# A minibinder against 7,8-dihydroneopterin aldolase, mutation by mutation

The binder covers a patch of strands, flanked by loops and a stretch of helix, on 7,8-dihydroneopterin aldolase from Lentisphaerota.

Target sequence: MTDLATTSQPLEWDSITLAGLRCSAHIGCKPEERRLPQALLLTITIYLDTRPAANSDDLAQTVNYSHLSKAVIELVSQSQCQLIETLAAQVAEKCLTDYPPCQAVRVQINKPAGLPNAEGAILSIFRQRTTGKS

Starting binder, 65 residues: SRAREIIRRFRRAAEEALENGSDSEISEQLREALERLRRRGGPLSEIQLFRLEVIVDYLEREARQ

The target's strands present R22, S24, A39 and L41. To one side lie its loop residues H26, L36 and P37 and the charged helical residues E32, E33 and R35. To the other is the loop running from P112 to A118.

At the start, binder helix 3 lies across this patch with E46, I47, F50, R51, V54 and Y58, while helix 2 meets target E32, R35 and L36. All structures and outcomes here are computed predictions, with nothing measured at the bench. Each trial mutates the best design so far, called the incumbent.

## Trial 1: E25Y, F50M, R51Q

Judged against the starting design, E25Y, F50M and R51Q confer diminished predicted binding. Binder Y25 removes a like-charge pairing with target E32 and rests against E32 and E33. M50 keeps the phenylalanine's partners, while Q51 trades target P112 and A113 for L115. Binder Y58 also leaves target H26. Poorer packing along helix 3 may outweigh the charge relief, and the starting design stays.

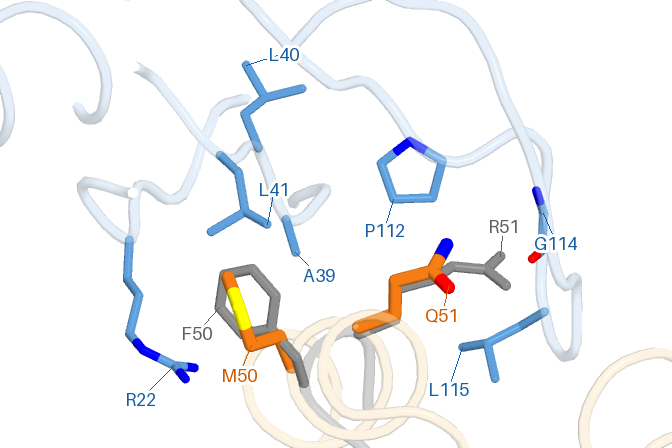
F50M and R51Q near target R22, A39, L41 and L115, with old side chains gray, new ones orange and target residues blue. Each close-up shows one of several predicted models, with close polar atoms joined by dashes; some don't hold up in repeat predictions, and the text doesn't count them.

## Trial 2: R4K, E25T

Introduced into this binder, R4K and E25T are a predicted improvement. T25 still lies against target E32, but without the glutamate's negative charge. Binder position 4 has no lasting contact before or after, so relief of repulsion is the likelier explanation, though neither mutation is tested alone. Both carry forward.

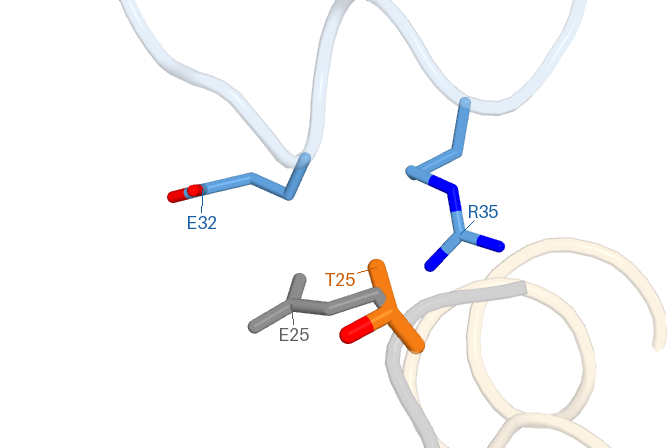
E25T beside target E32 and R35.

## Trial 3: D23A, R51Q, Y58R

The binder with D23A, R51Q and Y58R is a far weaker predicted hit than the incumbent. It cannot be placed reliably on the target, so its new contacts are unknown. The mutations remove the carboxylate paired with target R35, the arginine lying on A39, P112 and A113, and the ring covering H26, L36 and P37. Losing these together plausibly unseats it. None is kept.

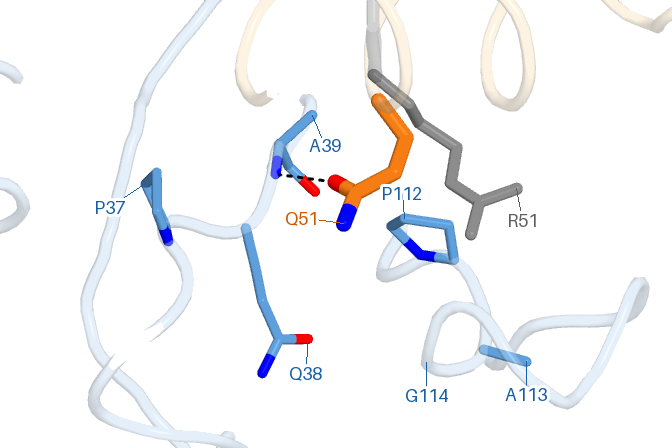
R51Q with target A39, P112 and A113.

## Trial 4: D23M, T25Q, Q29R

Given D23M, T25Q and Q29R, the binder is expected to bind worse. M23 forfeits the salt bridge to target R35, and Q25 moves from target E32 to R35. Binder R29 does what the glutamine did, hydrogen bonding to the backbone of target E32 and leaning on L36. The missing salt bridge is the most plausible cost. The incumbent stands.

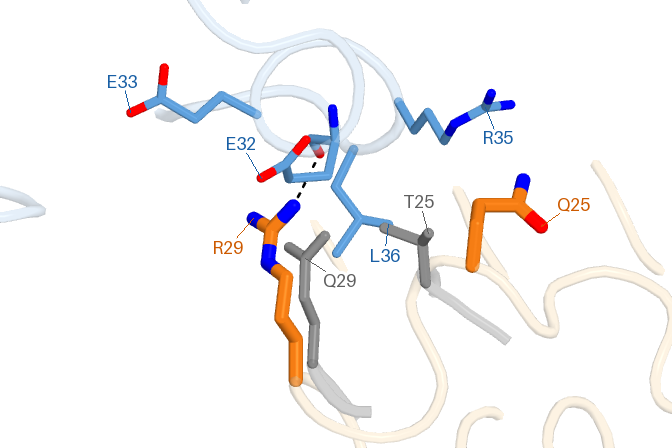
Q29R and T25Q near target E32, R35 and L36.

## Trial 5: F50W, R51Y, L59W

I'd call F50W, R51Y and L59W a heavy loser for predicted binding. W50 retains target R22, A39, L40 and L41 and adds C23, but Y51 loses target P112 and binder V54 comes off target S24. W59 gives up the leucine's faint contact with target L36. Bulkier rings may keep helix 3 from seating well, despite a new hydrogen bond from binder R40 to the backbone of target A118. The set is dropped.

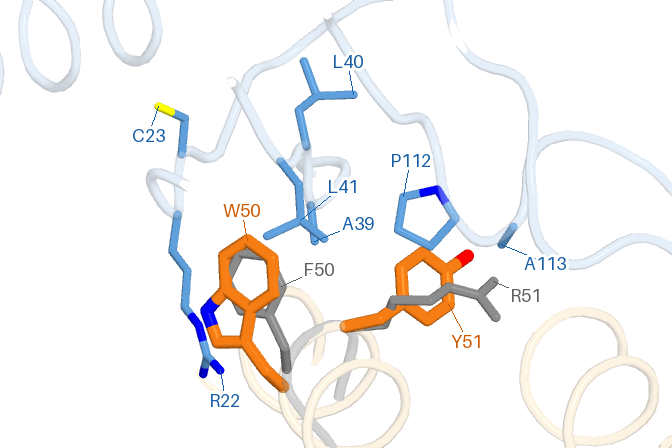
F50W and R51Y with target R22, C23, A39, L41 and A113.

## Trial 6: S22T, R51Q

Against the incumbent, S22T and R51Q confer diminished computed binding. Binder position 22 stays off the interface. Q51 exchanges the arginine's packing on target A39, P112 and A113 for a hydrogen bond to the A113 backbone. In this pose that seems a poor trade, even with binder R36 and L52 now reaching target P116 and L115, respectively. Neither mutation is kept.

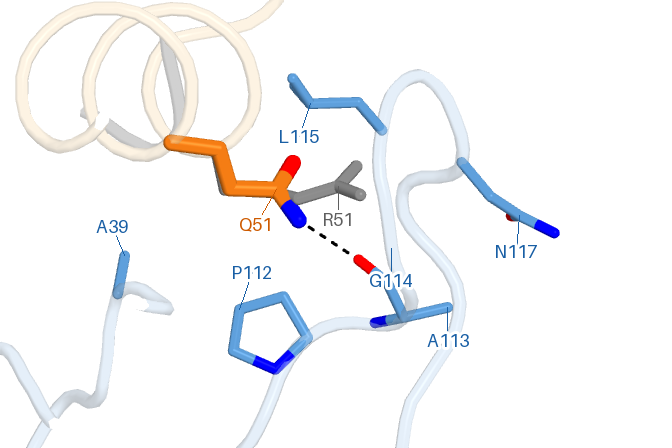
R51Q among target A39, P112, A113 and L115.

## Trial 7: E46R, R51L, L59W

Introduced together, E46R, R51L and L59W are a large predicted setback. R46 puts a positive charge beside target R22, L51 loses target A113, and W59 only grazes target L36. The binder shifts, bringing its L18 onto target R35 and L36 while breaking the salt bridge between its D23 and R35. Repulsion at position 46 may contribute. The incumbent holds.

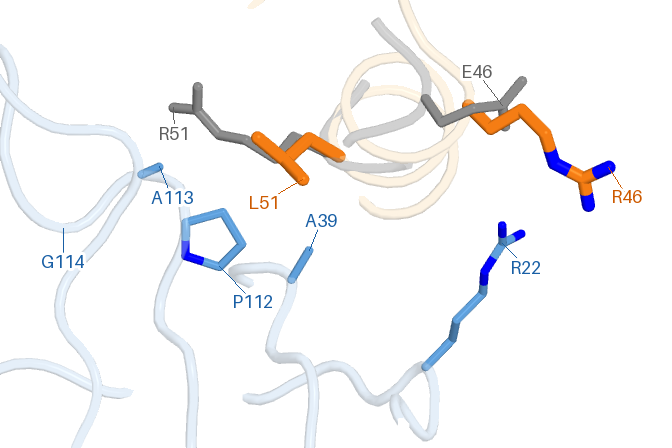
R51L and E46R with target R22, A39 and P112.

## Trial 8: I47T, V54H

The binder with I47T and V54H is a much weaker computed hit, with no dependable bound arrangement. In the incumbent, I47 sits on target L41 and P112, and V54 fits against target S24, P37 and A39. Threonine offers less hydrophobic surface, and histidine may be too large and polar for the valine's place. Both are discarded.

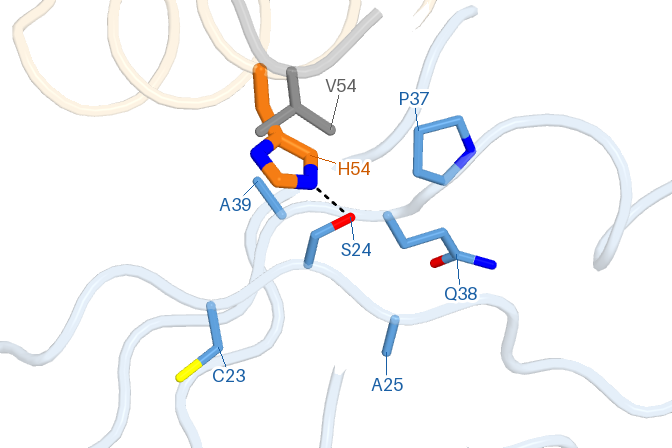
V54H with target S24, P37 and A39.

## Trial 9: D23E, L30K, F50L

If given D23E, L30K and F50L, the binder is predicted to bind far worse. Again no trustworthy pose emerges, leaving only the old contacts as clues. F50L removes the ring spanning target R22, A39, L40 and L41, L30K adds charge near target L36, and D23E lengthens the partner of target R35. I suspect the ring but cannot isolate it. Nothing carries forward.

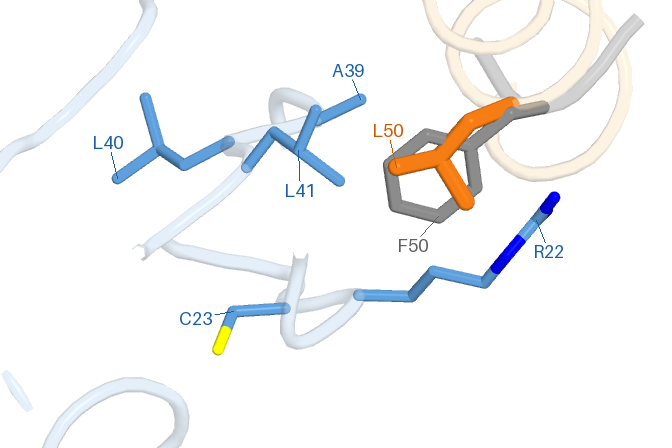
F50L with target R22, A39, L40 and L41.

## Trial 10: I26K, E46I, Y58E

I'd call I26K, E46I and Y58E a loser for modelled binding. K26 keeps target L36 but loses R35, and I46 remains at the fringe of target R22. E58 hydrogen bonds to target H26 and retains P37, yet no longer covers L36. Binder R51 also leaves target P112 and A113. The hydrogen bond and some new packing elsewhere apparently fail to repay these losses, and the incumbent stays.

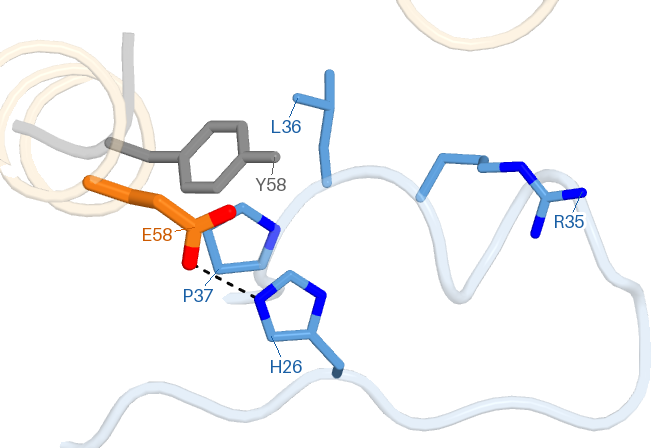
Y58E beside target H26, L36 and P37.

## Trial 11: E15D, L34K, R51Q

Judged against the incumbent, E15D, L34K and R51Q confer improved predicted binding. The binder repositions and helix 1 joins the interface. D15 forms a salt bridge with target R35, where the glutamate had no stable contact. Binder R11 hydrogen bonds to the backbone of target E33 and L36, and binder K4 to that of target A118. On helix 2, D23 and I26 release target R35, and T25 releases target E32.

Q51 rests on target A39 and P112, while K34 stays clear of the target. Since R51Q also appears in earlier losing sets, I infer that the gain comes from recruiting helix 1, perhaps through D15. All three mutations enter the incumbent.

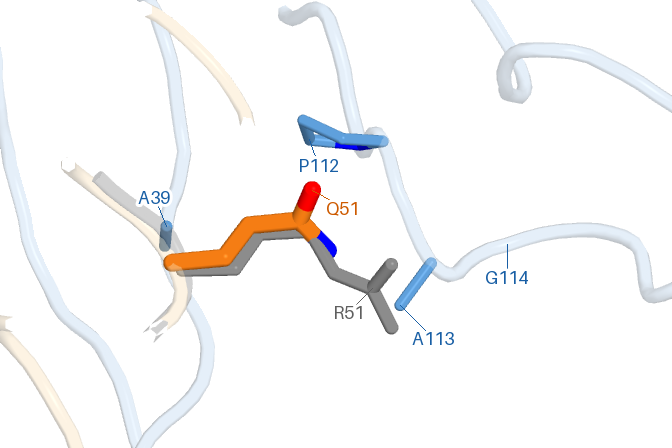
R51Q near target A39, P112, A113 and G114.

## Trial 12: N20R, A33R, I47T

In this binder, N20R, A33R and I47T are a roughly neutral change for predicted binding. Neither arginine engages the target, and T47 keeps target P112 but loses L41. The pose moves again: binder K4 and R11 lose backbone hydrogen bonds, while binder D23 and T25 regain target R35 and E32. These exchanges may offset each other. The result also points toward V54H in trial 8, although the background differs. The incumbent is retained.

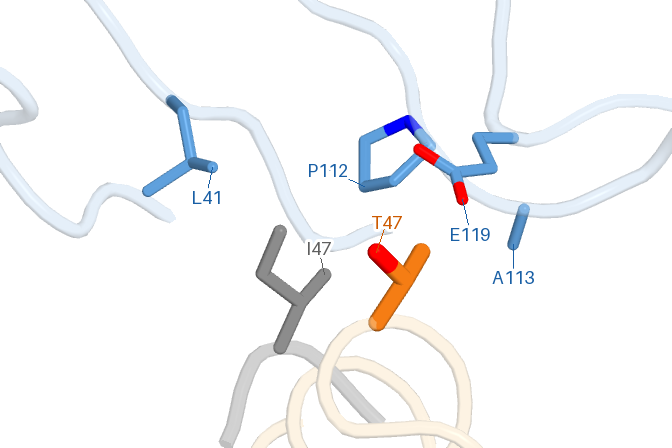
I47T with target L41 and P112.

## Trial 13: I26V, V56I

The binder with I26V and V56I is a stronger predicted hit. Neither position holds a target contact before or after, so direct contacts do not explain it. Elsewhere, binder A14 and D15 settle on target L36, and D15 stops packing against R35. A small adjustment between the binder's helices is one possible cause. This design becomes the incumbent.

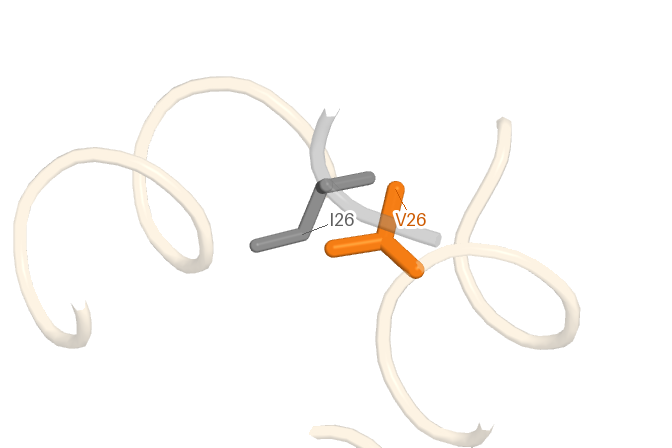
I26V, with no target residue near enough to draw.

## Trial 14: D15A, L18K, I55V

Given D15A, L18K and I55V, the binder is expected to bind far worse. D15 and L18 both lie on target L36, whereas A15 and K18 find no partner, and V55 only brushes target L36 and P37. Binder K4 loses contacts with target L115 and P116, and binder R11 with target E33. Helix 1 appears to loosen along its length, at a cost that a salt bridge from binder E46 to target R22 does not cover. The set is dropped.

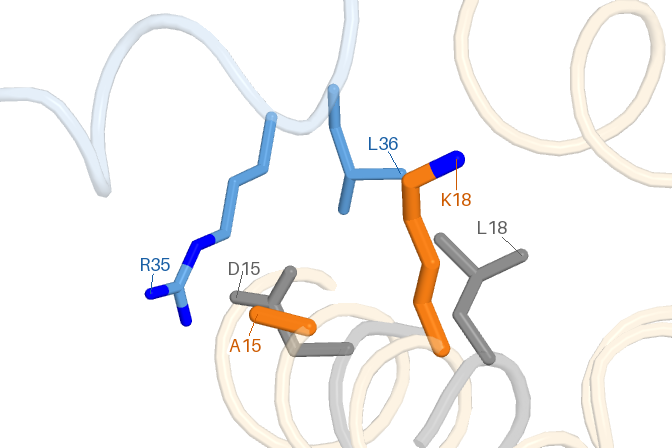
D15A and L18K beside target R35 and L36.

## Trial 15: L18V, I55V, Y58Q

I'd call L18V, I55V and Y58Q a loser by a wide predicted margin. The shorter V18 misses target L36, Q58 keeps target P37 but loses H26 and L36, and V55 merely skims P37. The binder shifts back toward its helix 2 contacts, and its K4 lets go of target L115, P116 and A118. Together with trial 14, this suggests that covering target L36 stabilizes the incumbent's pose. None is kept.

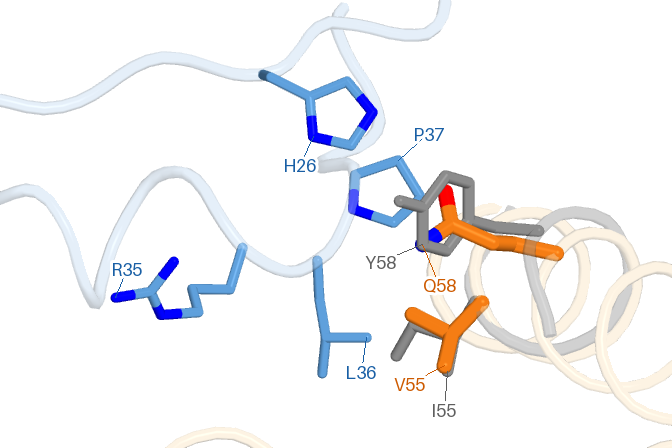
Y58Q and I55V with target H26, L36 and P37.

## Trial 16: R11L, I55W

Relative to the incumbent, R11L and I55W confer greatly diminished computed binding. Leucine's side chain cannot donate the hydrogen bonds that R11 makes to the backbone of target E33, L36 and P37, and binder A14 and D15 also leave L36. W55 newly covers target L36 and P37 and bonds to the P37 backbone, and binder Q51 gains backbone hydrogen bonds too. These helix 3 gains seemingly cannot replace the grip of helix 1. The incumbent stands.

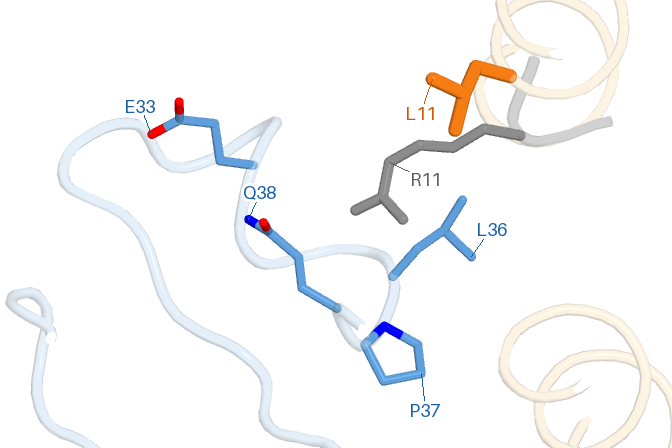
R11L near target E33, L36 and P37.

## Trial 17: K4R, T25E

Introduced here, K4R and T25E, which undo trial 2, are a large predicted setback. K4 hydrogen bonds to the backbone of target P112, L115 and A118 and lies against P116, whereas R4 makes only glancing contact with that loop. Position 25 is now off the interface with either residue. This time the contacts implicate position 4, where lysine's compact ammonium group may fit among backbone carbonyls better than a broad guanidinium. K4 and T25 stay.

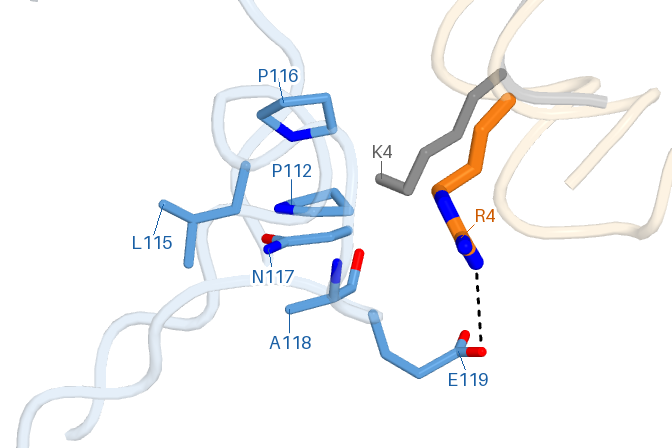
K4R with target P112, L115, P116 and A118.

## Trial 18: E19D, D23E, Q29R

The binder with E19D, D23E and Q29R is a stronger computed hit than the incumbent. D19 forms a salt bridge with target R35, which the glutamate scarcely met. Binder D15 leaves target L36 and gains a backbone hydrogen bond with R35. Positions 23 and 29 remain off the interface, so better pairing around R35 is the likeliest reason, though it is not isolated. All three carry forward.

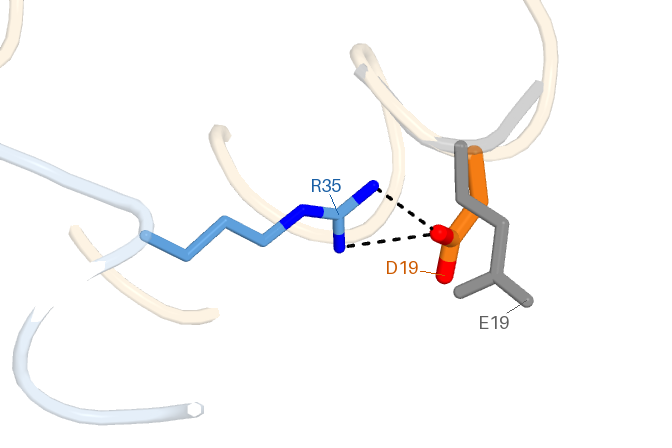
E19D beside target R35.

## The resulting design

The best design overall comes from trial 18: SRAKEIIRRFRRAADEALDNGSESTVSERLREAKERLRRRGGPLSEIQLFQLEVIIDYLEREARQ

It carries R4K, E15D, E19D, D23E, E25T, I26V, Q29R, L34K, R51Q and V56I. Its predicted binding is far better than the starting design's, with a confidently modelled interface made by helices 1 and 3.

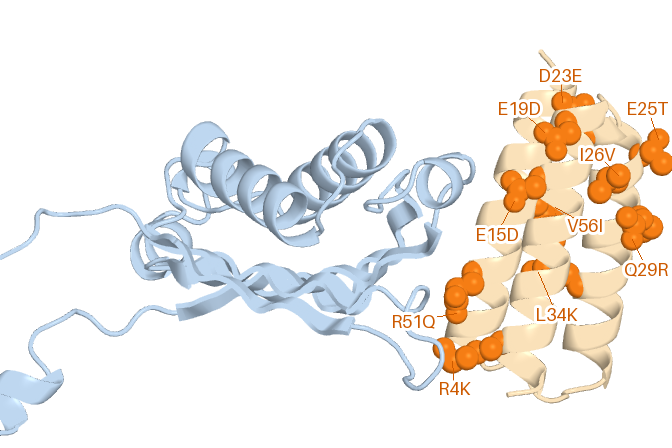
The whole final complex, with the target pale blue, the binder pale orange and side chains that differ from the start as orange spheres.

## What this target wants from a binder

On binder helix 1, the predictions favor hydrogen bond donors for the target's exposed backbone: lysine at 4 for L115 and A118, and arginine at 11 for P37. They favor aspartates at 15 and 19 to pair with target R35, and nonpolar A14 and L18 against target L36.

On helix 3, they favor a largely hydrophobic face: phenylalanine at 50 over target R22, A39 and L41, a compact valine at 54 by target S24 and P37, and tyrosine at 58 across target H26, L36 and P37. Isoleucine at 47 meets target L41 and P112, though threonine is tolerated in one combination. Glutamine at 51 suits the pose in which helix 1 is engaged.

Because mutations come in groups, the warnings are inferences. The predictions disfavor like charges beside target R22 or E32, added bulk at binder positions 50 and 54, loss of the rings at 50 and 58, and replacements at 4, 11, 15 or 18 that loosen helix 1's hold on the target.